# Minibinder mutations against endoribonuclease AbiQ

Target, endoribonuclease AbiQ from Bacilli: MSSFFYKEILRMTLRFFTVTDEYIAYLRKFESKVHYQYENNASTYVGVVLKKNDFNYFIPLSSYKKGNPEKDKAMKKRSRIVTRLFEIGNINNPLGYLLHHNMIPVPDSELIPLPLDLKKPKHKMMQKQLIYMKSISEKIENKSEVVYRKAAHEKDGYYLKFSCDFKLLEAKATLYSKKSTFQ

Starting binder: MKKGKKITPKDVENVIEAAEELKKDKPNESKEIIKELADIIKRQKGKKQRKLIKELEKIGSSDIVEAVKKALQ

Folding the sequences together gives this model.
């Protein structure tokens, strides 16, 4: 399959995933900025948002909380590394945040697809998030590329300060996949 | 249960490139991934091990190549 066809498919599709607890715990040994999940929303990832050096990147989805307006204010200030999600046609109804600076490379073996069941209220909300994300998918991919380039290649002080160490995580992802022939 | 994939010359390339980029700013992390790579290469056998060492020699800077080879001993 040609590289053009593969890239076309990636630009047309964003999906929800969870990532295995084992892999997240592994990455967190080396990078504390990898988002750890104690509650369901911390382990929900969106991808693929960037493909670099044979790695597929996934962005953690952080929830909106009505009882915490300071969270939304902080996320607004971080527009270079955060994409705020809204209900289509209602910019006053925030639905959550994509944290580009906490995106991680995830091998296919560690991805768990999260199909939506619209009988579940949480999944109805996630459908709204997904509709919005698909309407701005090119912007999501572009911001992911900018964050990666600014942190990993340009060593920009702002992006470097807040972002995961993408090159370190890529090495660890490679080594994780190759260390074990038992599982 | 999932089985880990066999290491390839491309995987060696990816890890070595990361070690090169990390060595000035995060030298301890660079050394650690070099040691981990060496451990994986050490467990390979025969022609596969030699092929991975050839890739290492092809792409790595002399200090990185020396560090991996020392860790293989």
């Amino acid at each position: 399959m040609s590289s053009f066809f593969y890239k076309e498919i990636l630009r047309m599709t964003l999906r929800f995933f969870t990532v295995t607890d084992e892999y997240i715990a592994y990455l967190r040994k080396f990078e504390s900025k990898v988002h750890y999940q104690y509650e369901n929303n911390a382990s929900t990832y969106v991808g693929v948002v960037l493909k670099k050096n044979d790695f597929n990147y996934f962005i953690p989805l952080s929830s909106y909380k009505k009882g915490n307006p300071e969270k939304d204010k902080a996320m607004k200030k971080r527009s270079r590394i955060v994409t705020r999600l809204f209900e289509i046609g209602n910019i006053n109804n925030p639905l959550g945040y994509l944290l580009h600076h906490n995106m991680i490379p995830v091998p296919d073996s560690e991805l768990i697809p999260l199909p939506l069941d619209l009988k579940k209220p949480k999944h109805k909300m996630m459908q709204k998030q997904l509709i919005y994300m698909k309407s701005i998918s090119e912007k999501i991919e572009n911001k992911s590329e900018v964050v990666y380039r600014k942190a990993a290649h340009e060593k920009d002080g702002y992006y470097l300060k807040f972002s995961c160490d993408f090159k370190l995580l890529e090495a660890k992802a490679t080594l994780y996949s190759k260390k074990s022939t038992f599982q | 249960m999932k089985k880990g994939k066999k290491i390839t010359p491309k995987d060696v390339e990816n890890v070595i490139e990361a070690a090169e980029e990390l060595k000035k700013d995060k030298p301890n992390e660079s050394k650690e991934i070099i040691k981990e790579l060496a451990d994986i290469i050490k467990r390979q056998k025969g022609k596969k091990q030699r092929k991975l060492i050839k890739e290492l020699e092809k792409i790595g800077s002399s200090d990185i190549v020396e560090a991996v080879k020392k860790a293989l001993q």

All structures and outcomes here were predicted by computation, and none was measured experimentally.

## Trial 1: K2R and E36K

Binder loop residue K2 grazed target S109 and F182, while E36 in helix 2 formed salt bridges with target K172 and K179 and lay against L175. The variant was predicted to fall far short of the template (the best design so far). It could not be placed reliably, possibly because K36 repelled the target lysines.

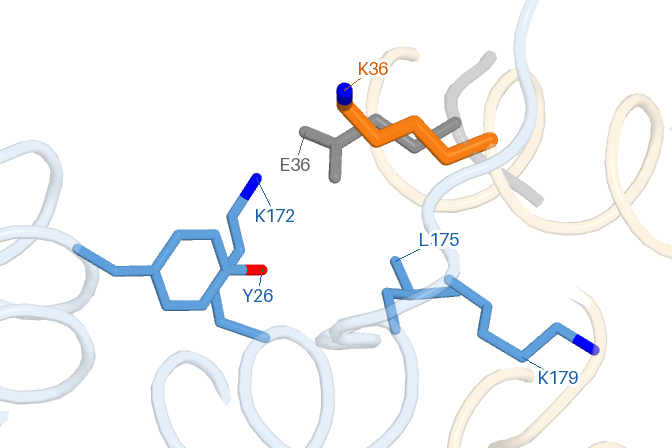
E36K near target Y26, K172, L175 and K179, with the old side chain gray, the new one orange and target residues blue. The close-ups each come from a single predicted structure, whose polar contacts are dashed; the description keeps to bonds found in a majority of the models.

## Trial 2: D11L and E36S

Binder D11 in helix 1 touched target T174 and paired with K178; binder E36 paired with target K172 and K179. Following these mutations, the complex showed severely impaired predicted binding. No dependable pose emerged, perhaps because two acids facing lysines were removed together.

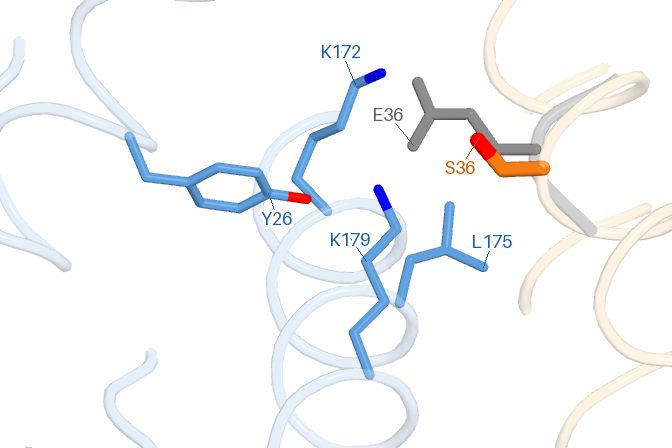
E36S with target Y26, K172, L175 and K179.

## Trial 3: V15H and D25Q

In binder helix 1, V15 rested on target T174 and L175, while D25 had no stable contact. The variant was dropped, with far worse predicted binding. Its placement was uncertain, but a larger, polar histidine may have fitted valine's site poorly.

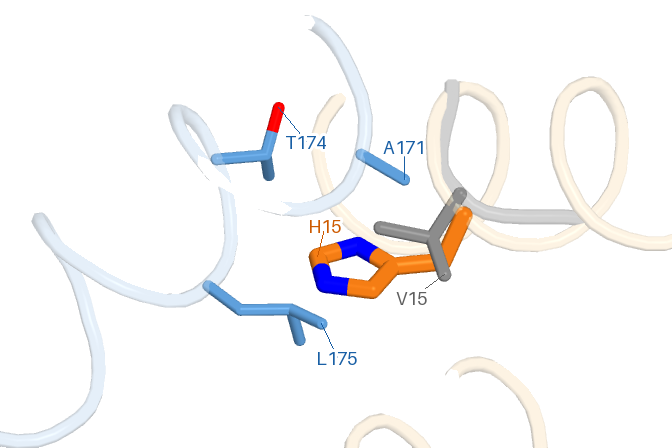
V15H, overlaid on the template's pose, with target A171, T174 and L175.

## Trial 4: K5S and E32D

Binder loop residue K5 shared a backbone hydrogen bond with target S177 and leaned on K178; E32 in helix 2 only brushed target K172. The pair was favorable for predicted binding and entered the template. S5 hydrogen-bonded to target K178 and D32 formed a salt bridge with target K172, which binder I33 stopped touching. Either new bond, or removing a positive charge beside K178, could have helped.

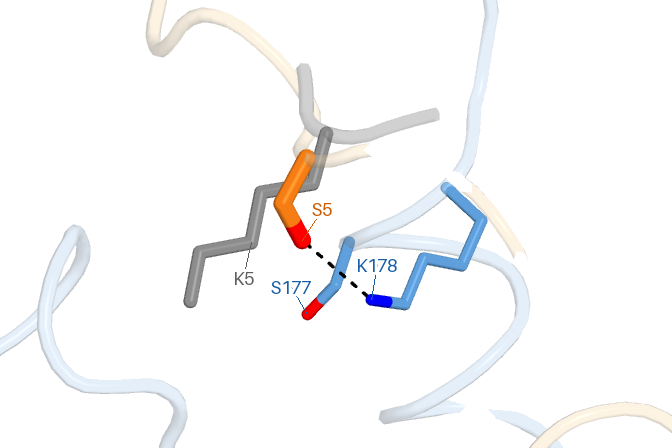
K5S with target S177 and K178.

## Trial 5: V15I and I33L

Binder V15 contacted target T174 and L175, and I33 in helix 2 contacted target A171 and L175. The variant was predicted to engage the target less strongly than the template did. I15 kept only L175, L33 traded L175 for target K172, and binder I40 lost target K178. Shape apparently mattered here as well as hydrophobicity.

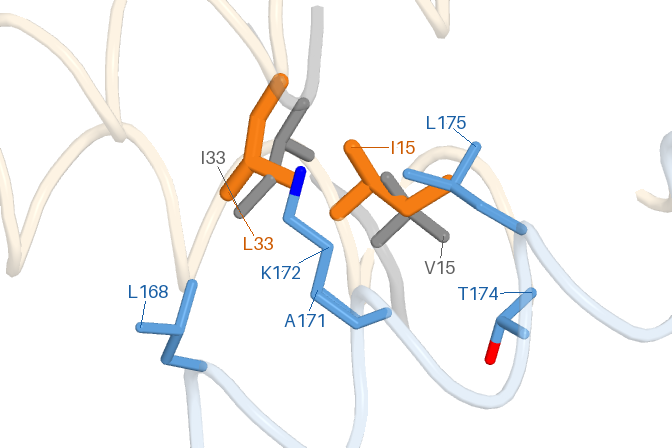
I33L and V15I with target L168, A171, K172, T174 and L175.

## Trial 6: I7R and K10R

Binder loop residue I7 lay against target K178, and K10 in helix 1 skimmed target N53 and D54. When assessed, the modelled binder badly underperformed the template. R10 reached D54, but R7 found no lasting partner and the binder shifted, its S5 and I40 losing K178 as I40 met target F182. Arginine probably made a poor neighbor for that lysine.

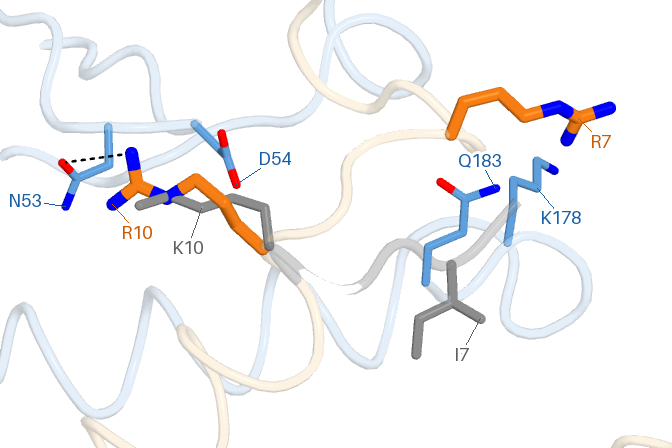
K10R and I7R with target N53, D54, K178 and Q183.

## Trial 7: D11E and I33N

Binder D11 bridged to target K178, near T174 and the like-charged D54; binder I33 covered target A171 and L175. Following the mutations, predicted binding was greatly impaired. No pose was trustworthy. Asparagine may have spoiled a hydrophobic contact, or the longer acid may have fitted badly.

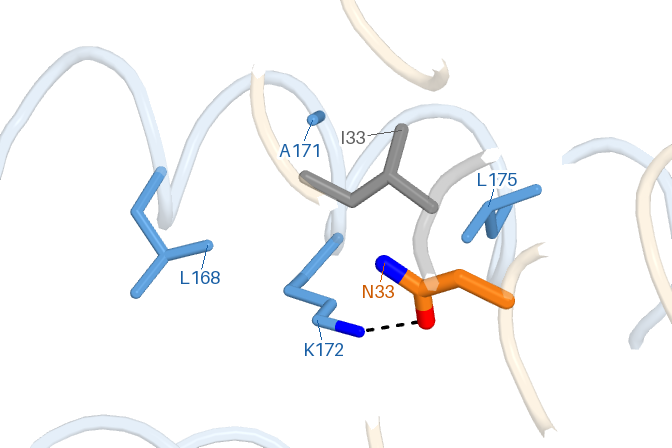
I33N with target L168, A171, K172 and L175.

## Trial 8: D32Q and I40W

In binder helix 2, D32 paired with target K172, and I40 sat against target L175 and K178. The variant was discarded, its computed binding much worse. W40 kept both partners and binder E17 gained a salt bridge to target K167, but Q32 merely grazed target F30 and K172. The lost charge pair or tryptophan's bulk may have been responsible.

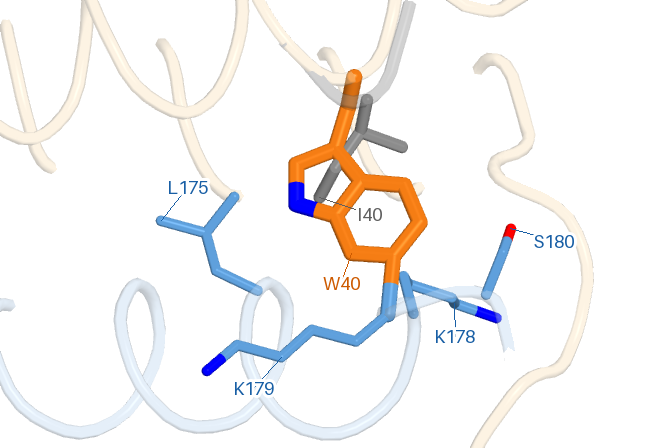
I40W with target L175, K178, K179 and S180.

## Trial 9: S5L and E36L

Binder S5 hydrogen-bonded to target K178, while binder E36 bridged to target K172 and touched L175. The mutations were strongly unfavorable for predicted binding. The variant had no reliable placement, plausibly because leucine side chains could make neither polar interaction.

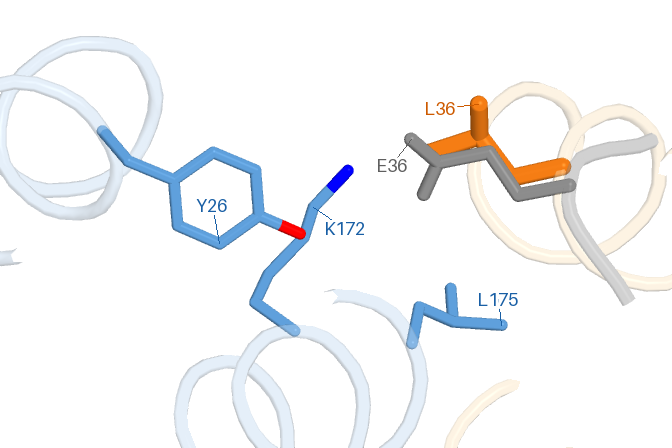
E36L with target Y26, K172 and L175.

## Trial 10: K2R and N14V

Binder K2 had no persistent contact, and N14 in helix 1 rested on target F55. The variant was predicted to engage the target more strongly than the template did, and replaced it. R2 brushed target S177, and V14 stayed on F55, whose aromatic ring perhaps preferred a nonpolar neighbor. Binder K3 gained target S109 and E110, and binder E36 bonded to target Y26. Packing of binder E21 on target K167 and binder I33 on target A171 lapsed.

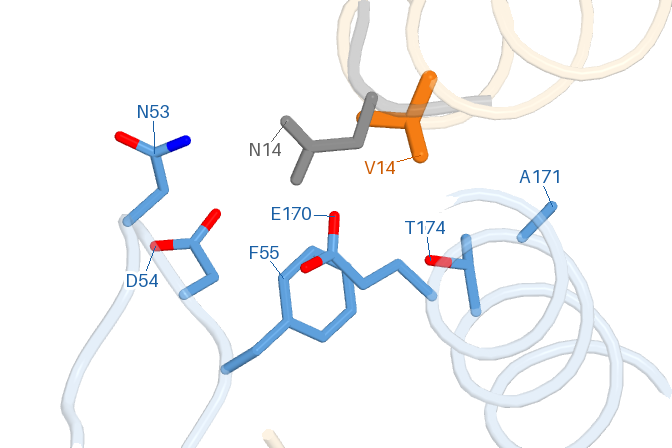
N14V with target N53, D54, F55, E170, A171 and T174.

## Trial 11: E21W and D32E

Binder E21 in helix 1 paired with target K155; binder D32 paired with target K172 and touched F30. On assessment, the modelled binder far outperformed the template, and both mutations were kept. W21 spread across target A152, K155 and K167 and hydrogen-bonded to D165, while E32 retained the K172 bridge. The recent binder K3 and E36 contacts disappeared, but V14 gained target E170 and I33 regained target A171. Tryptophan's broad ring and NH donor likely suited the lysine stems and nearby acid, although its effect was not isolated.

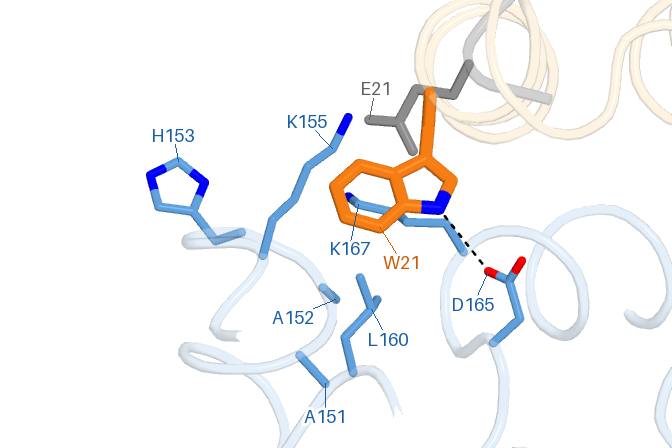
E21W with target A151, A152, H153, K155, L160, D165 and K167.

## Trial 12: A18P and K26R

Binder A18 in helix 1 lightly touched target K167 and A171, and loop residue K26 bridged to target D165. Following these mutations, the complex showed impaired predicted binding. P18 pressed on target K167, L168 and A171, and R26 bonded to the backbone of target F30. Target D165 lost both that salt bridge and its bond to binder W21, a plausible cost alongside proline's tendency to distort helices.

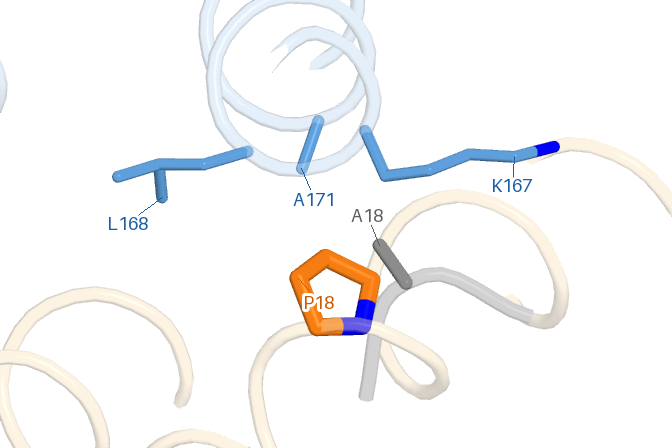
A18P with target K167, L168 and A171.

## Trial 13: K6E and E36N

Binder loop residue K6 bonded through its backbone to target K178; binder E36 contacted target K172, L175 and K179. The variant brought no clear predicted gain or loss, so the template stayed. E6 preserved the backbone bond, and N36 kept L175 but neither salt bridge. A new bridge from binder E29 to target K172 may have compensated.

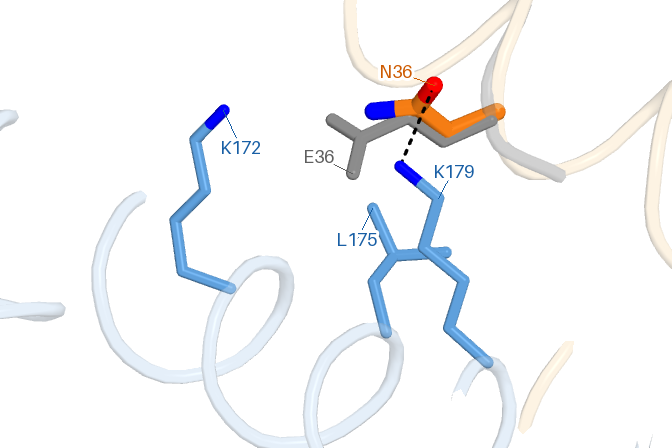
E36N with target K172, L175 and K179.

## Trial 14: L22A and E36L

Binder L22 in helix 1 met target L168, and binder E36 bridged target K172 and K179 beside L175. The pair was unfavorable for computed binding. A22 lost L168, L36 held only L175, and binder I33 left target A171. Binder E29 again picked up K172, so reduced hydrophobic packing may have made the difference.

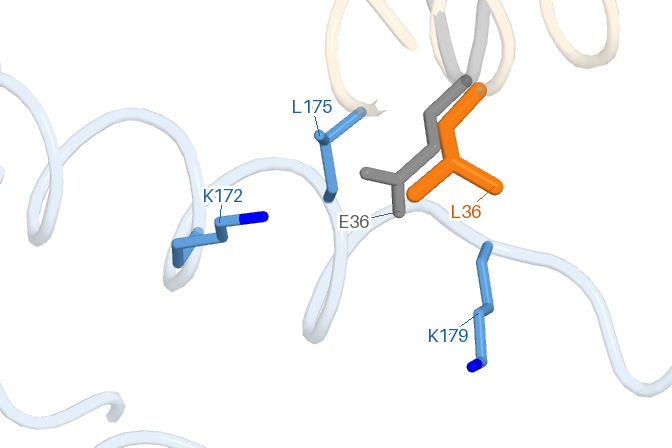
E36L with target K172, L175 and K179.

## Trial 15: D11S and E29Y

Binder D11 held target T174 and K178, while E29 in helix 2 scarcely reached target L168. The variant was expected to engage the target less strongly than the template did. Y29 contacted target F30, L168 and the backbone of K29, but S11 only grazed T174. The binder shifted, losing its S5 and K6 bonds to target K178 and its E36 bridge to target K179, which suggested that D11 had helped anchor it.

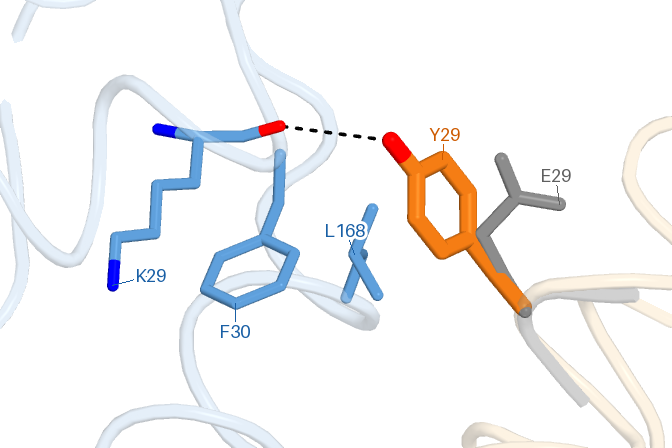
E29Y with target K29, F30 and L168.

## Trial 16: M1V and W21Y

The binder's terminal M1 touched target S177, and its W21 engaged target A152, K155, D165 and K167. Once assessed, the modelled binder performed about like the template, which was retained. V1 skimmed target T181. Y21 kept the ring packing and replaced the D165 hydrogen bond with bonds to target A151 and K155, suggesting that either aromatic could serve.

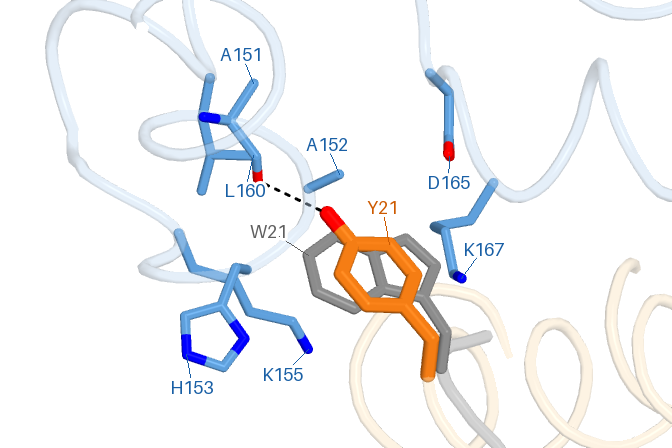
W21Y with target A151, A152, H153, K155, L160, D165 and K167.

## Trial 17: E17R and E36R

Binder E17 in helix 1 brushed target K167, and binder E36 paired with target K172 and K179. Following the charge reversals, predicted binding was sharply impaired. R17 had no stable partner, and R36 lay on target L175 and K179 without salt bridges. Binder M1 also lost target S177, and binder V15 lost target L175. Repulsion from the target's lysines was a likely cause.

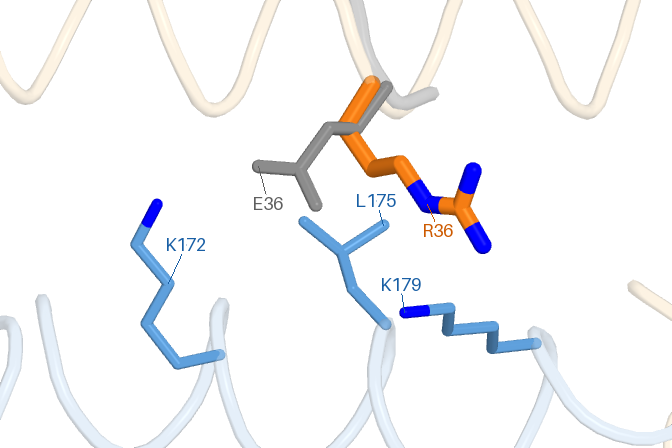
E36R with target K172, L175 and K179.

## Final design: K2R, K5S, N14V and E21W

The best design came from trial 11 and was predicted to bind far better than the start. Position 32 had returned to its original glutamate.

Final binder: MRKGSKITPKDVEVVIEAAEWLKKDKPNESKEIIKELADIIKRQKGKKQRKLIKELEKIGSSDIVEAVKKALQ

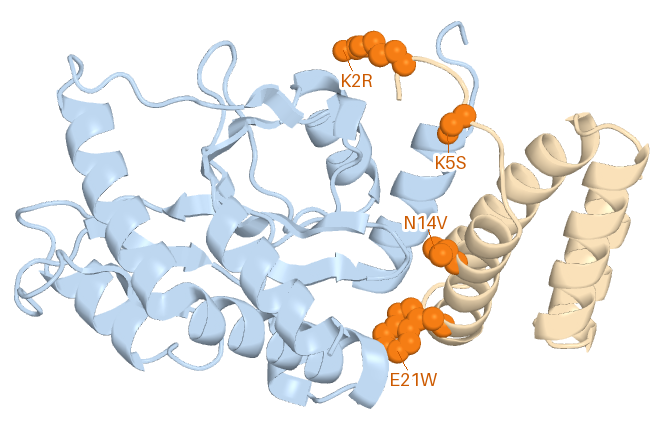
The final complex, with the target pale blue, the binder pale orange and side chains that differ from the start as orange spheres.

The predictions favored a binder that covered the target helix from K167 to K178 with closely fitted aliphatic side chains: V15 on target T174 and L175, L22 on target L168, I33 on target A171, K172 and L175, and I40 on target K178. They also favored a hydrogen-bonding aromatic, W or Y, at binder position 21 against target A152, K155 and K167, and possibly valine at 14.

Around that core, the preferred binder met target lysines with polar groups: D11, S5 and the position 6 backbone for target K178, an acid at 32 for target K172, and E36 for target K172 and K179, although N36 was tolerated alongside K6E. Binder K26 complemented target D165.

Mutations came in pairs, so individual effects remained inferences. The predictions argued against positive charge at binder positions 7, 17 and 36, replacing D11, polar or reshaped side chains at 15 and 33, shrinking L22, proline at 18 and tryptophan at 40.